# Fitting a minibinder to a deoxyribose-phosphate aldolase

A site built from β-strands and helices poses several chemical problems at once. Exposed strand edges need hydrogen-bond partners, nonpolar side chains need shelter from water, and nearby charges need compatible neighbors. Here a 69-residue minibinder meets such a site on deoxyribose-phosphate aldolase from an unclassified Aminobacterium, possibly a single domain of the enzyme. All structures and binding changes described here are computed predictions, not experimental observations.

Target sequence: MFFSAVVGFPLGYTSIAIKCYEIDMYKNLDNALSDLDVVININNVKSGNWNEVDQEMSELCKSAKGKILKLIIETPLLSYEEIEQVCRIALNHKGIHFIKTSTGFCGKDTTLQEVEVIAKTINGEKGIKVSGGVRNLAQIQAFIDVGATIFGSSSGISIIEEARKR

Starting binder: QDDPGISRSRIAYLKLKDGQLIRIRMYYLPEIGVTIFEFYPLDEEEAEGVEYDEDSIEELRKKVAELIN

Here is the predicted structure of the unmutated complex.
């Protein structure tokens, strides 16, 4: 059985030290932990504090060593230029395995165009997990077509029902 | 369970008409009171040799209820 944990979720504004402590705590608590979905500090992205964004990614990768790290960037709150720059910085960090679009709790849905910007920037070097507004099979297929690799939804029963009837 | 951020999970599979196999991991986030379905479409290599039973909708609802307790 594989377990997942969220870190800094959903707001992302806790310090790097606190996020790393959370990661270390989860790793020590359960050997079956496989993946970590970590929210970055969105304020650093919005402020253009790129050195701080890079430093946070580096420290998160150190703490998450040996686990799959999915970095949540909250795309619905970012401009396309900010998405591109965050993803470009993430490419320097091999310990980040996925870019994850949204917590699902920022008040806006992830759009296809946001995923297209991620996919173009990372150019197949990382996975893409889409969350936030994924409600039906047609949306999942559309996201697949633009390069998404994993999907998170709270509407999963209805999506499965739909898929089985088609 | 008093561990915020760590969730028990359950696995289900969905096979689409075109043959695409999707692994679904279900987990509960008590902080916000929702169950998340993580859909992971498997590529051909990943899907090879996977043994699974498709759960009925009733069985899936039972699995979700077990996560919530």
């Amino acid at each position: 059985m594989f377990f997942s944990a969220v870190v800094g979720f959903p707001l992302g504004y806790t310090s790097i030290a606190i996020k790393c402590y959370e990661i270390d705590m989860y790793k020590n608590l359960d050997n079956a932990l496989s993946d970590l979905d970590v929210v970055i500090n969105i304020n650093n992205v919005k402020s253009g504090n790129w050195n701080e964004v890079d430093q946070e990614m580096s420290e998160l990768c150190k703490s998450a060593k040996g686990k799959i790290l999915k970095l949540i960037i909250e795309t619905p709150l970012l401009s396309y230029e900010e998405i591109e720059q965050v993803c470009r910085i993430a490419l320097n960090h091999k310990g980040i395995h996925f870019i994850k679009t949204s917590t699902g709790f920022c008040g806006k849905d992830t759009t296809l165009q946001e995923v297209e910007v991620i996919a173009k920037t990372i150019n197949g070097e990382k996975g893409i997990k889409v969350s936030g507004g994924v409600r039906n099979l047609a949306q999942i297929q559309a996201f697949i077509d633009v390069g998404a690799t994993i999907f998170g939804s709270s509407s999963g029963i209805s999506i499965i029902e739909e898929a089985r009837k088609r | 369970q008093d561990d915020p951020g760590i969730s028990r999970s359950r696995i289900a599979y969905l096979k689409l008409k075109d043959g695409q196999l999707i692994r679904i991991r279900m987990y509960y986030l008590p902080e916000i009171g929702v169950t998340i379905f993580e859909f992971y479409p498997l590529d051909e290599e990943e899907a090879e040799g996977v043994e699974y039973d498709e759960d009925s909708i009733e069985e899936l609802r039972k699995k979700v209820a077990e996560l919530i307790n």

Each step makes one or more swaps in the parent sequence, meaning the best binder so far, and is judged against it.

## Step 1: F to L at position 37

This variant is expected to be a much weaker binder. In the parent sequence, F37 sits in the third strand, pairs its backbone with target S153 and packs against target G156, I157 and I160. With leucine, the model cannot place the binder reliably. Glycine leaves room for a flat ring, which branched leucine probably replaces poorly.

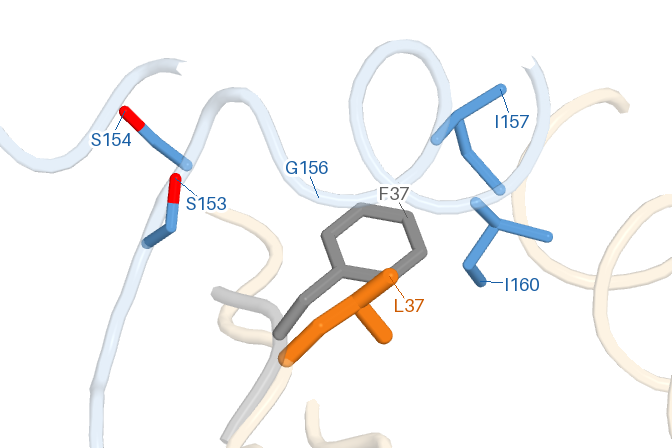
F to L at position 37 beside target S153, G156, I157 and I160, with the old side chain gray, the new one orange and target residues blue. Dashes in these pictures mark polar contacts in a single prediction; the text counts only contacts that most of the models share.

## Step 2: S to A at position 56

The swap is predicted to be very harmful. Binder S56, in a loop, only grazes target R164, yet the alanine variant has no dependable binding geometry. The contacts do not explain this, though the hydroxyl might help shape the loop.

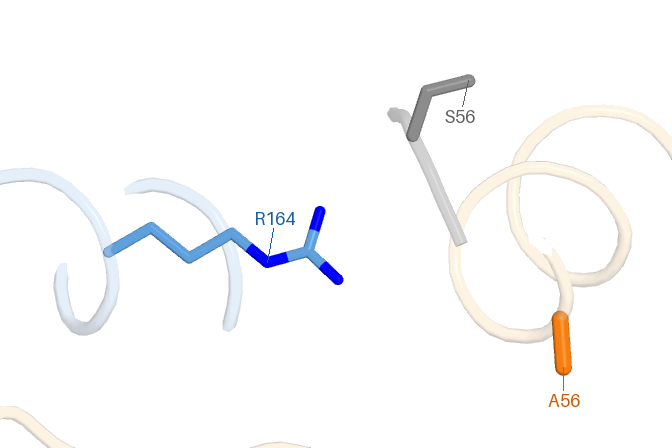
S to A at position 56 near target R164, with the variant laid onto the earlier design's pose.

## Step 3: I to V at position 32, F to V at position 37, E to K at position 38

By the model, this combination is far less likely to bind, and its placement is uncertain. It shrinks the loop residue touching target F105 and removes the ring at binder position 37. It also reverses the charge of binder E38, which formed salt bridges with target K70 and K129. Any of these could contribute.

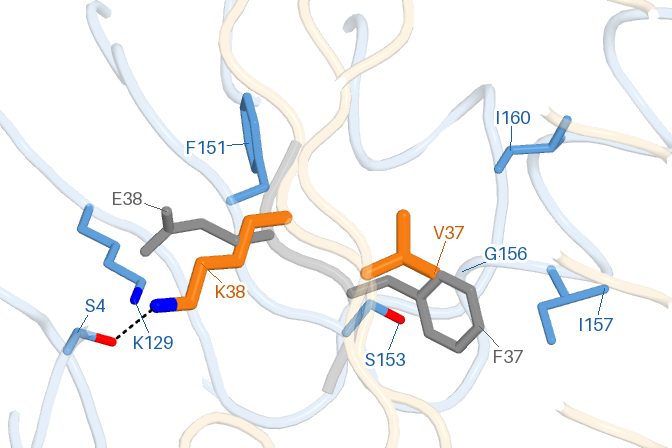
F to V at position 37 and E to K at position 38, with target K129, F151, S153 and I160.

## Step 4: F to Q at position 37

Glutamine is far inferior by the score, again leaving the binder without a convincing position. A flexible, polar amide seems a poor substitute for a ring against target G156, I157 and I160.

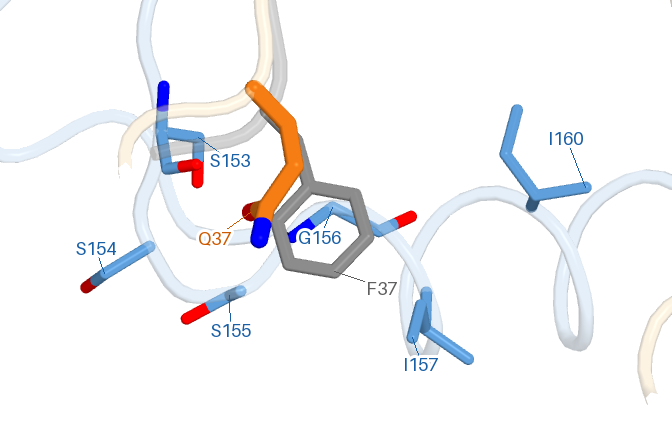
F to Q at position 37 beside target S153, G156, I157 and I160.

## Step 5: I to A at position 6, S to P at position 7, L to F at position 14

Together these first-strand swaps are predicted to be harmful. Binder A6 gives up isoleucine's packing on target F3 and Y26. Binder P7, lacking a backbone NH, loses the pairing with target S4, and binder G5 separates from target V6. Binder F14 adds target I160 to its contact with A163, but damage to the strand probably outweighs that.

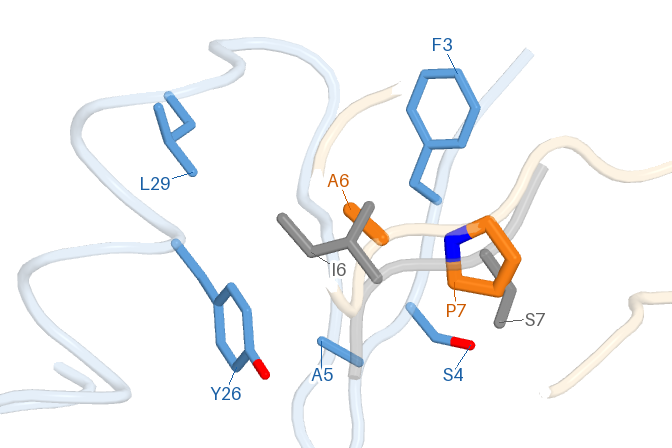
I to A at position 6 and S to P at position 7, with target F3, S4 and Y26.

## Step 6: K to M at position 17

This loop swap is predicted to be harmless but brings no gain, so the parent sequence stays. Methionine loses lysine's hydrogen bond to the backbone of target R166 while still resting against that residue, suggesting that the bond matters little.

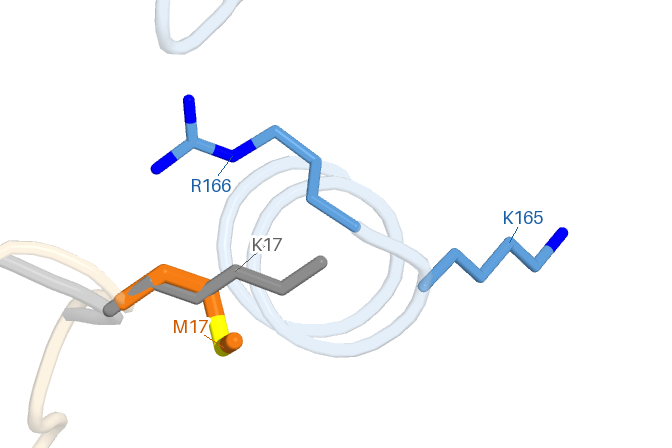
K to M at position 17 beside target K165 and R166.

## Step 7: L to M at position 14, R to Q at position 25, I to F at position 32

A weaker binder is expected. Binder M14 gains target I160, and binder F32 spreads from target F105 onto F9 and P10. In the second strand, however, binder Q25 loses arginine's salt bridge to target D35 and hydrogen bond to S4. That loss is a plausible cause, though it is not isolated.

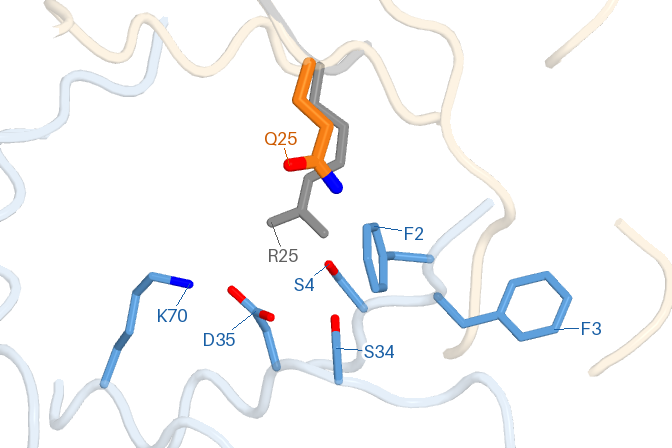
R to Q at position 25 near target S4, D35 and K70.

## Step 8: I to S at position 57

The model rates this variant far less likely to bind and finds no trustworthy arrangement for it. Binder I57, in the second helix, packs against target E161. Small, polar serine probably cannot cover the nonpolar stem of that glutamate.

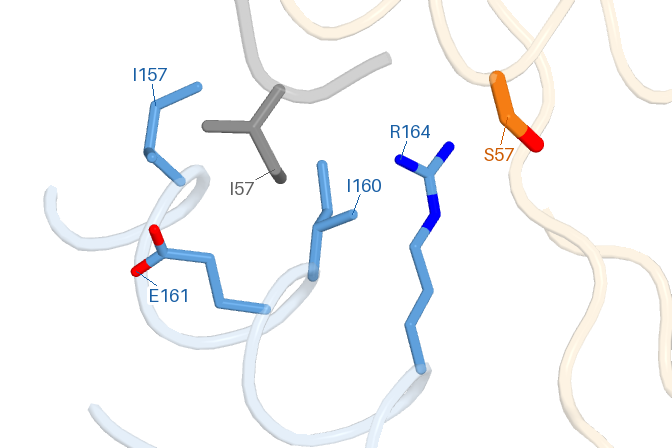
I to S at position 57 near target I160, E161 and R164, laid onto the earlier design's pose.

## Step 9: I to L at position 32, A to D at position 65

This pair is expected to make a stronger binder and becomes the parent sequence. Binder L32 keeps target F105 and adds F9, perhaps because leucine branches farther from the backbone. Elsewhere, binder G5 gains a hydrogen bond to target Y26, while binder I6 and S9 gain packing on target A5 and F2. Binder position 65 makes no lasting contact before or after, but an indirect role remains possible.

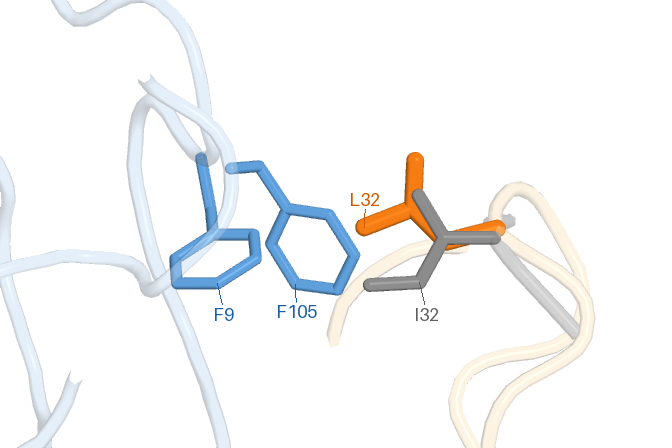
I to L at position 32 beside target F9 and F105.

## Step 10: D to L at position 2, I to S at position 57, R to L at position 61

The result is far inferior by the score. Binder position 2 stays clear of the target. In the helix, binder S57 trades packing on target E161 for a hydrogen bond to R164, and binder L61 trades a salt bridge with target E161 for packing on I157. Step 8 makes the serine a likely contributor.

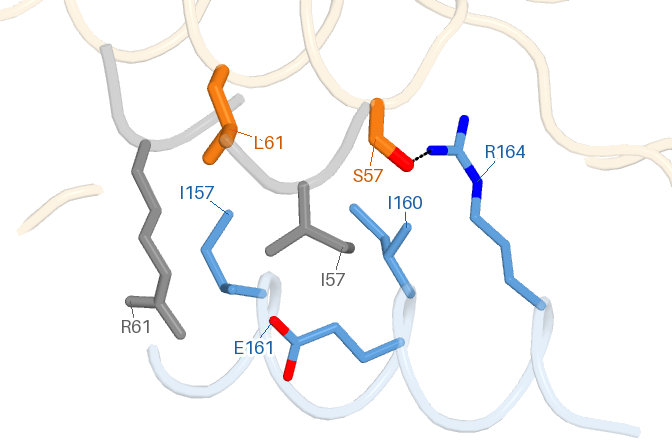
I to S at position 57 and R to L at position 61, with target I157, E161 and R164.

## Step 11: R to K at position 8, F to N at position 37, F to W at position 39

These swaps are predicted to be very harmful, and no reliable complex emerges. Binder R8 had lain against target M1 and F3, while binder F39 paired with target F151 and packed on G156, I159 and I160. Tryptophan might crowd that space, but losing the ring at binder position 37 could be explanation enough.

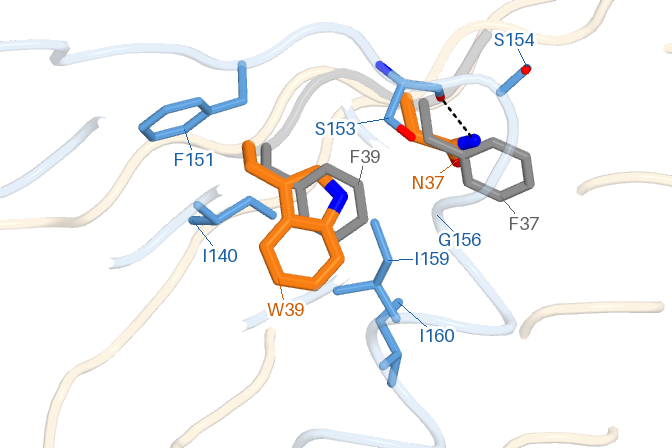
F to W at position 39 and F to N at position 37, with target F151, S153, I159 and I160.

## Step 12: I to M at position 6, L to Q at position 16

The variant is expected to be a far weaker binder. Binder M6 keeps target F3 and Y26 but exchanges A5 and L33 for D30, and binder G5 no longer pairs with target V6. Binder position 16 only brushes the target either way. The first strand appears less well seated.

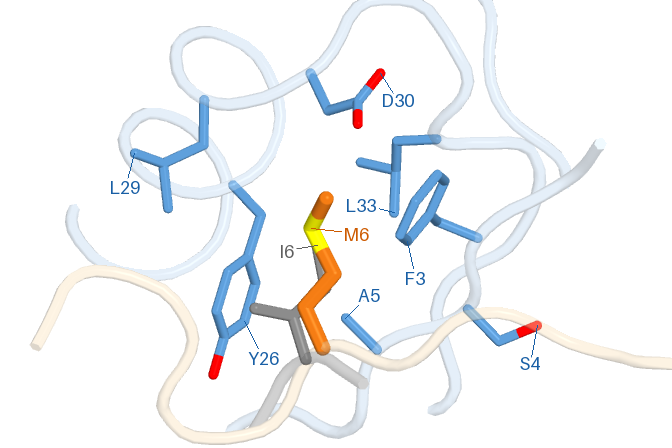
I to M at position 6 among target F3, A5, Y26, D30 and L33.

## Step 13: F to Y at position 37

Tyrosine is about level by the score and is not adopted at this step. It preserves the pairing with target S153 and packing on G156 and I157, and adds S154, while binder R61 loses its salt bridge to target E161. The site appears to accept either ring.

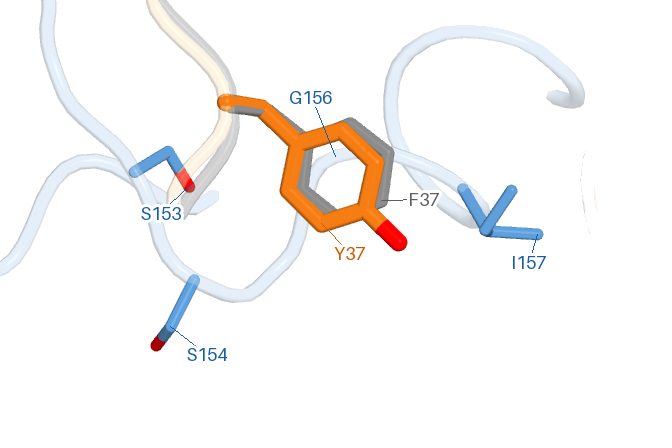
F to Y at position 37 beside target S153, S154, G156 and I157.

## Step 14: I to M at position 6

Alone, this swap leaves the binder less likely to bind, by the model. Methionine touches the same target residues as isoleucine, but binder S9 and I11 lose target F2, and binder Y27 loses target S4. Isoleucine's β-branching may steady the strand. The larger drop in step 12 suggests that binder Q16 added a cost there.

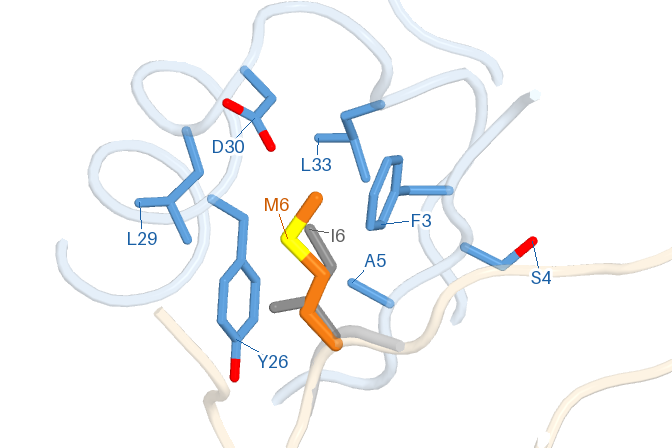
I to M at position 6 with target F3, A5, Y26 and L33.

## Step 15: R to H at position 25

Histidine is predicted to be severely harmful. Shorter and mostly uncharged, it packs on target F2 instead of forming a salt bridge with D35. Binder G5, S7 and S9 also lose their backbone pairing with target V6, S4 and F2, so arginine may help hold the neighboring strand in place.

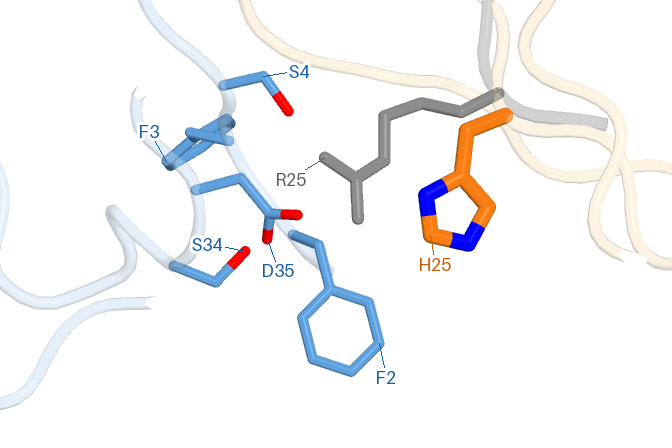
R to H at position 25 near target F2, S4 and D35.

## Step 16: I to S at position 57, R to L at position 61

Expect a much weaker binder from this pair. Both binder positions let go of target E161, with S57 hydrogen-bonding to target R164 and L61 only skimming target I157. The drop seen in step 10 therefore does not require the swap at position 2.

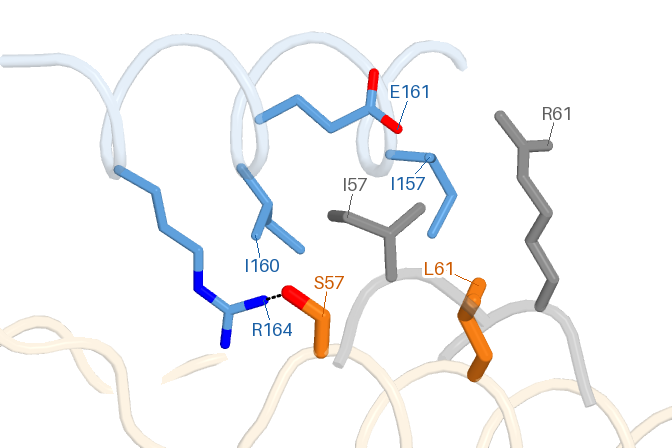
I to S at position 57 and R to L at position 61, beside target I157, E161 and R164.

## Step 17: D to P at position 3, F to Y at position 37, Y to R at position 40

This variant is superior by the score and becomes the parent sequence. Binder P3 settles on target L29, which aspartate hardly reached, and may stiffen its loop. Binder Y37 adds target S154, and binder R40 maintains tyrosine's packing on target I150. Since Y37 alone changed little, the gain probably involves one or both of the other swaps.

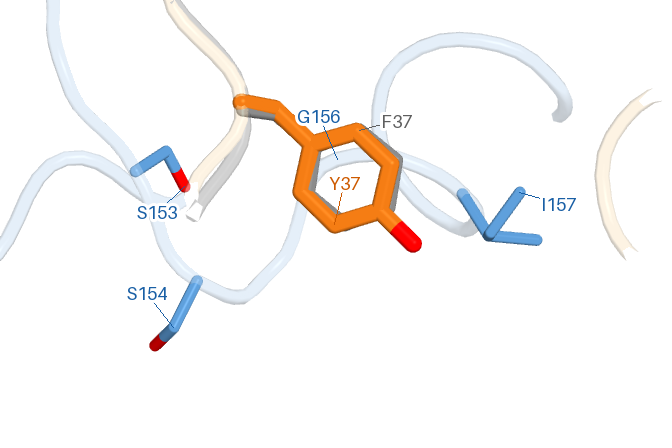
F to Y at position 37 with target S153, S154, G156 and I157.

## Step 18: P to V at position 4, Y to M at position 37, R to Q at position 61

By the model, binding becomes far less likely. Binder V4 makes a backbone hydrogen bond to target Y26, and binder Q61 remains peripheral. Binder M37 keeps its strand pairing but exchanges target S154 for I160, while binder L60 loses target I157. The missing ring fits earlier results, though it cannot take sole blame.

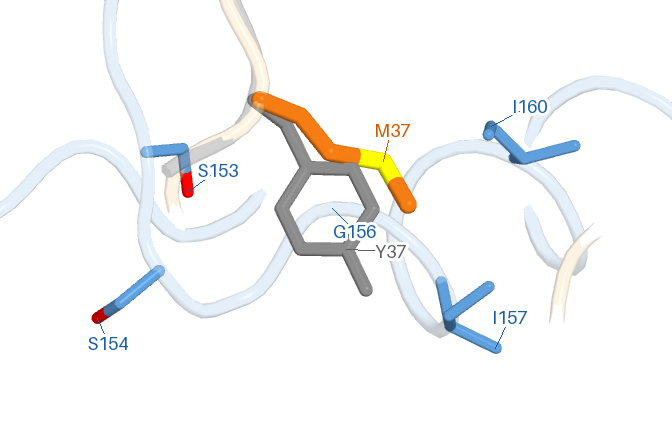
Y to M at position 37 beside target S154, G156, I157 and I160.

## Step 19: D to L at position 2

The swap is predicted to be helpful and is kept. Aspartate had no steady partner, whereas leucine packs on target F3, plausibly shielding the ring from water. In step 10 the same leucine made no such contact and accompanied damaging helix swaps, which shows how a combination can hide a useful change.

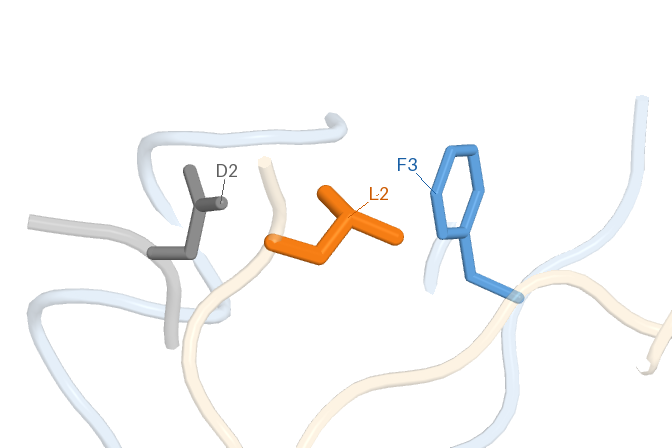
D to L at position 2 beside target F3.

## The resulting design

The best design comes from step 19 and carries binder L2, P3, L32, Y37, R40 and D65. It is far superior to the start by the score, with a confidently predicted interface.

Final binder: QLPPGISRSRIAYLKLKDGQLIRIRMYYLPELGVTIYEFRPLDEEEAEGVEYDEDSIEELRKKVDELIN

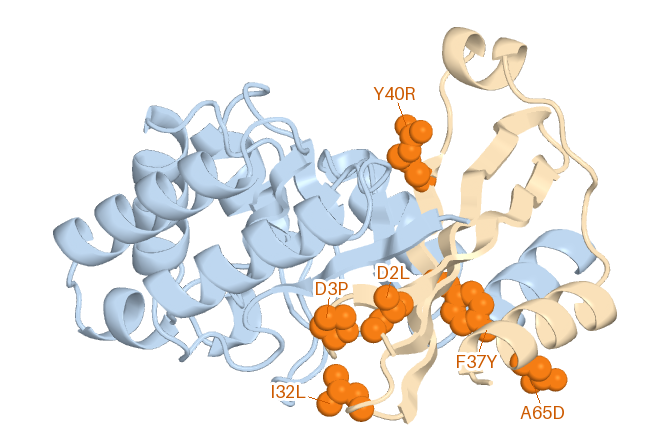
The final complex, with the target pale blue, the binder pale orange and side chains that differ from the start as orange spheres.

## What this target wants from a binder

The predictions favor backbone pairing along both target strand edges: binder G5, S7 and S9 with target V6, S4 and F2, and binder Y37 and F39 with target S153 and F151. They favor phenylalanine or tyrosine at binder position 37, isoleucine at 6 and 57, arginine at 25 facing target D35, and serine at 56. Binder E38, near target K70 and K129, and F39 look worth retaining, although neither was changed alone.

At the margins, the model favors leucine at binder position 2 against target F3. Binder L32 and P3 also offer nonpolar contacts, but their support comes only from combined swaps. The predictions argue against losing the ring at 37, putting serine at 57, removing the charge at 25, or disturbing the first strand with methionine at 6 or, probably, proline at 7.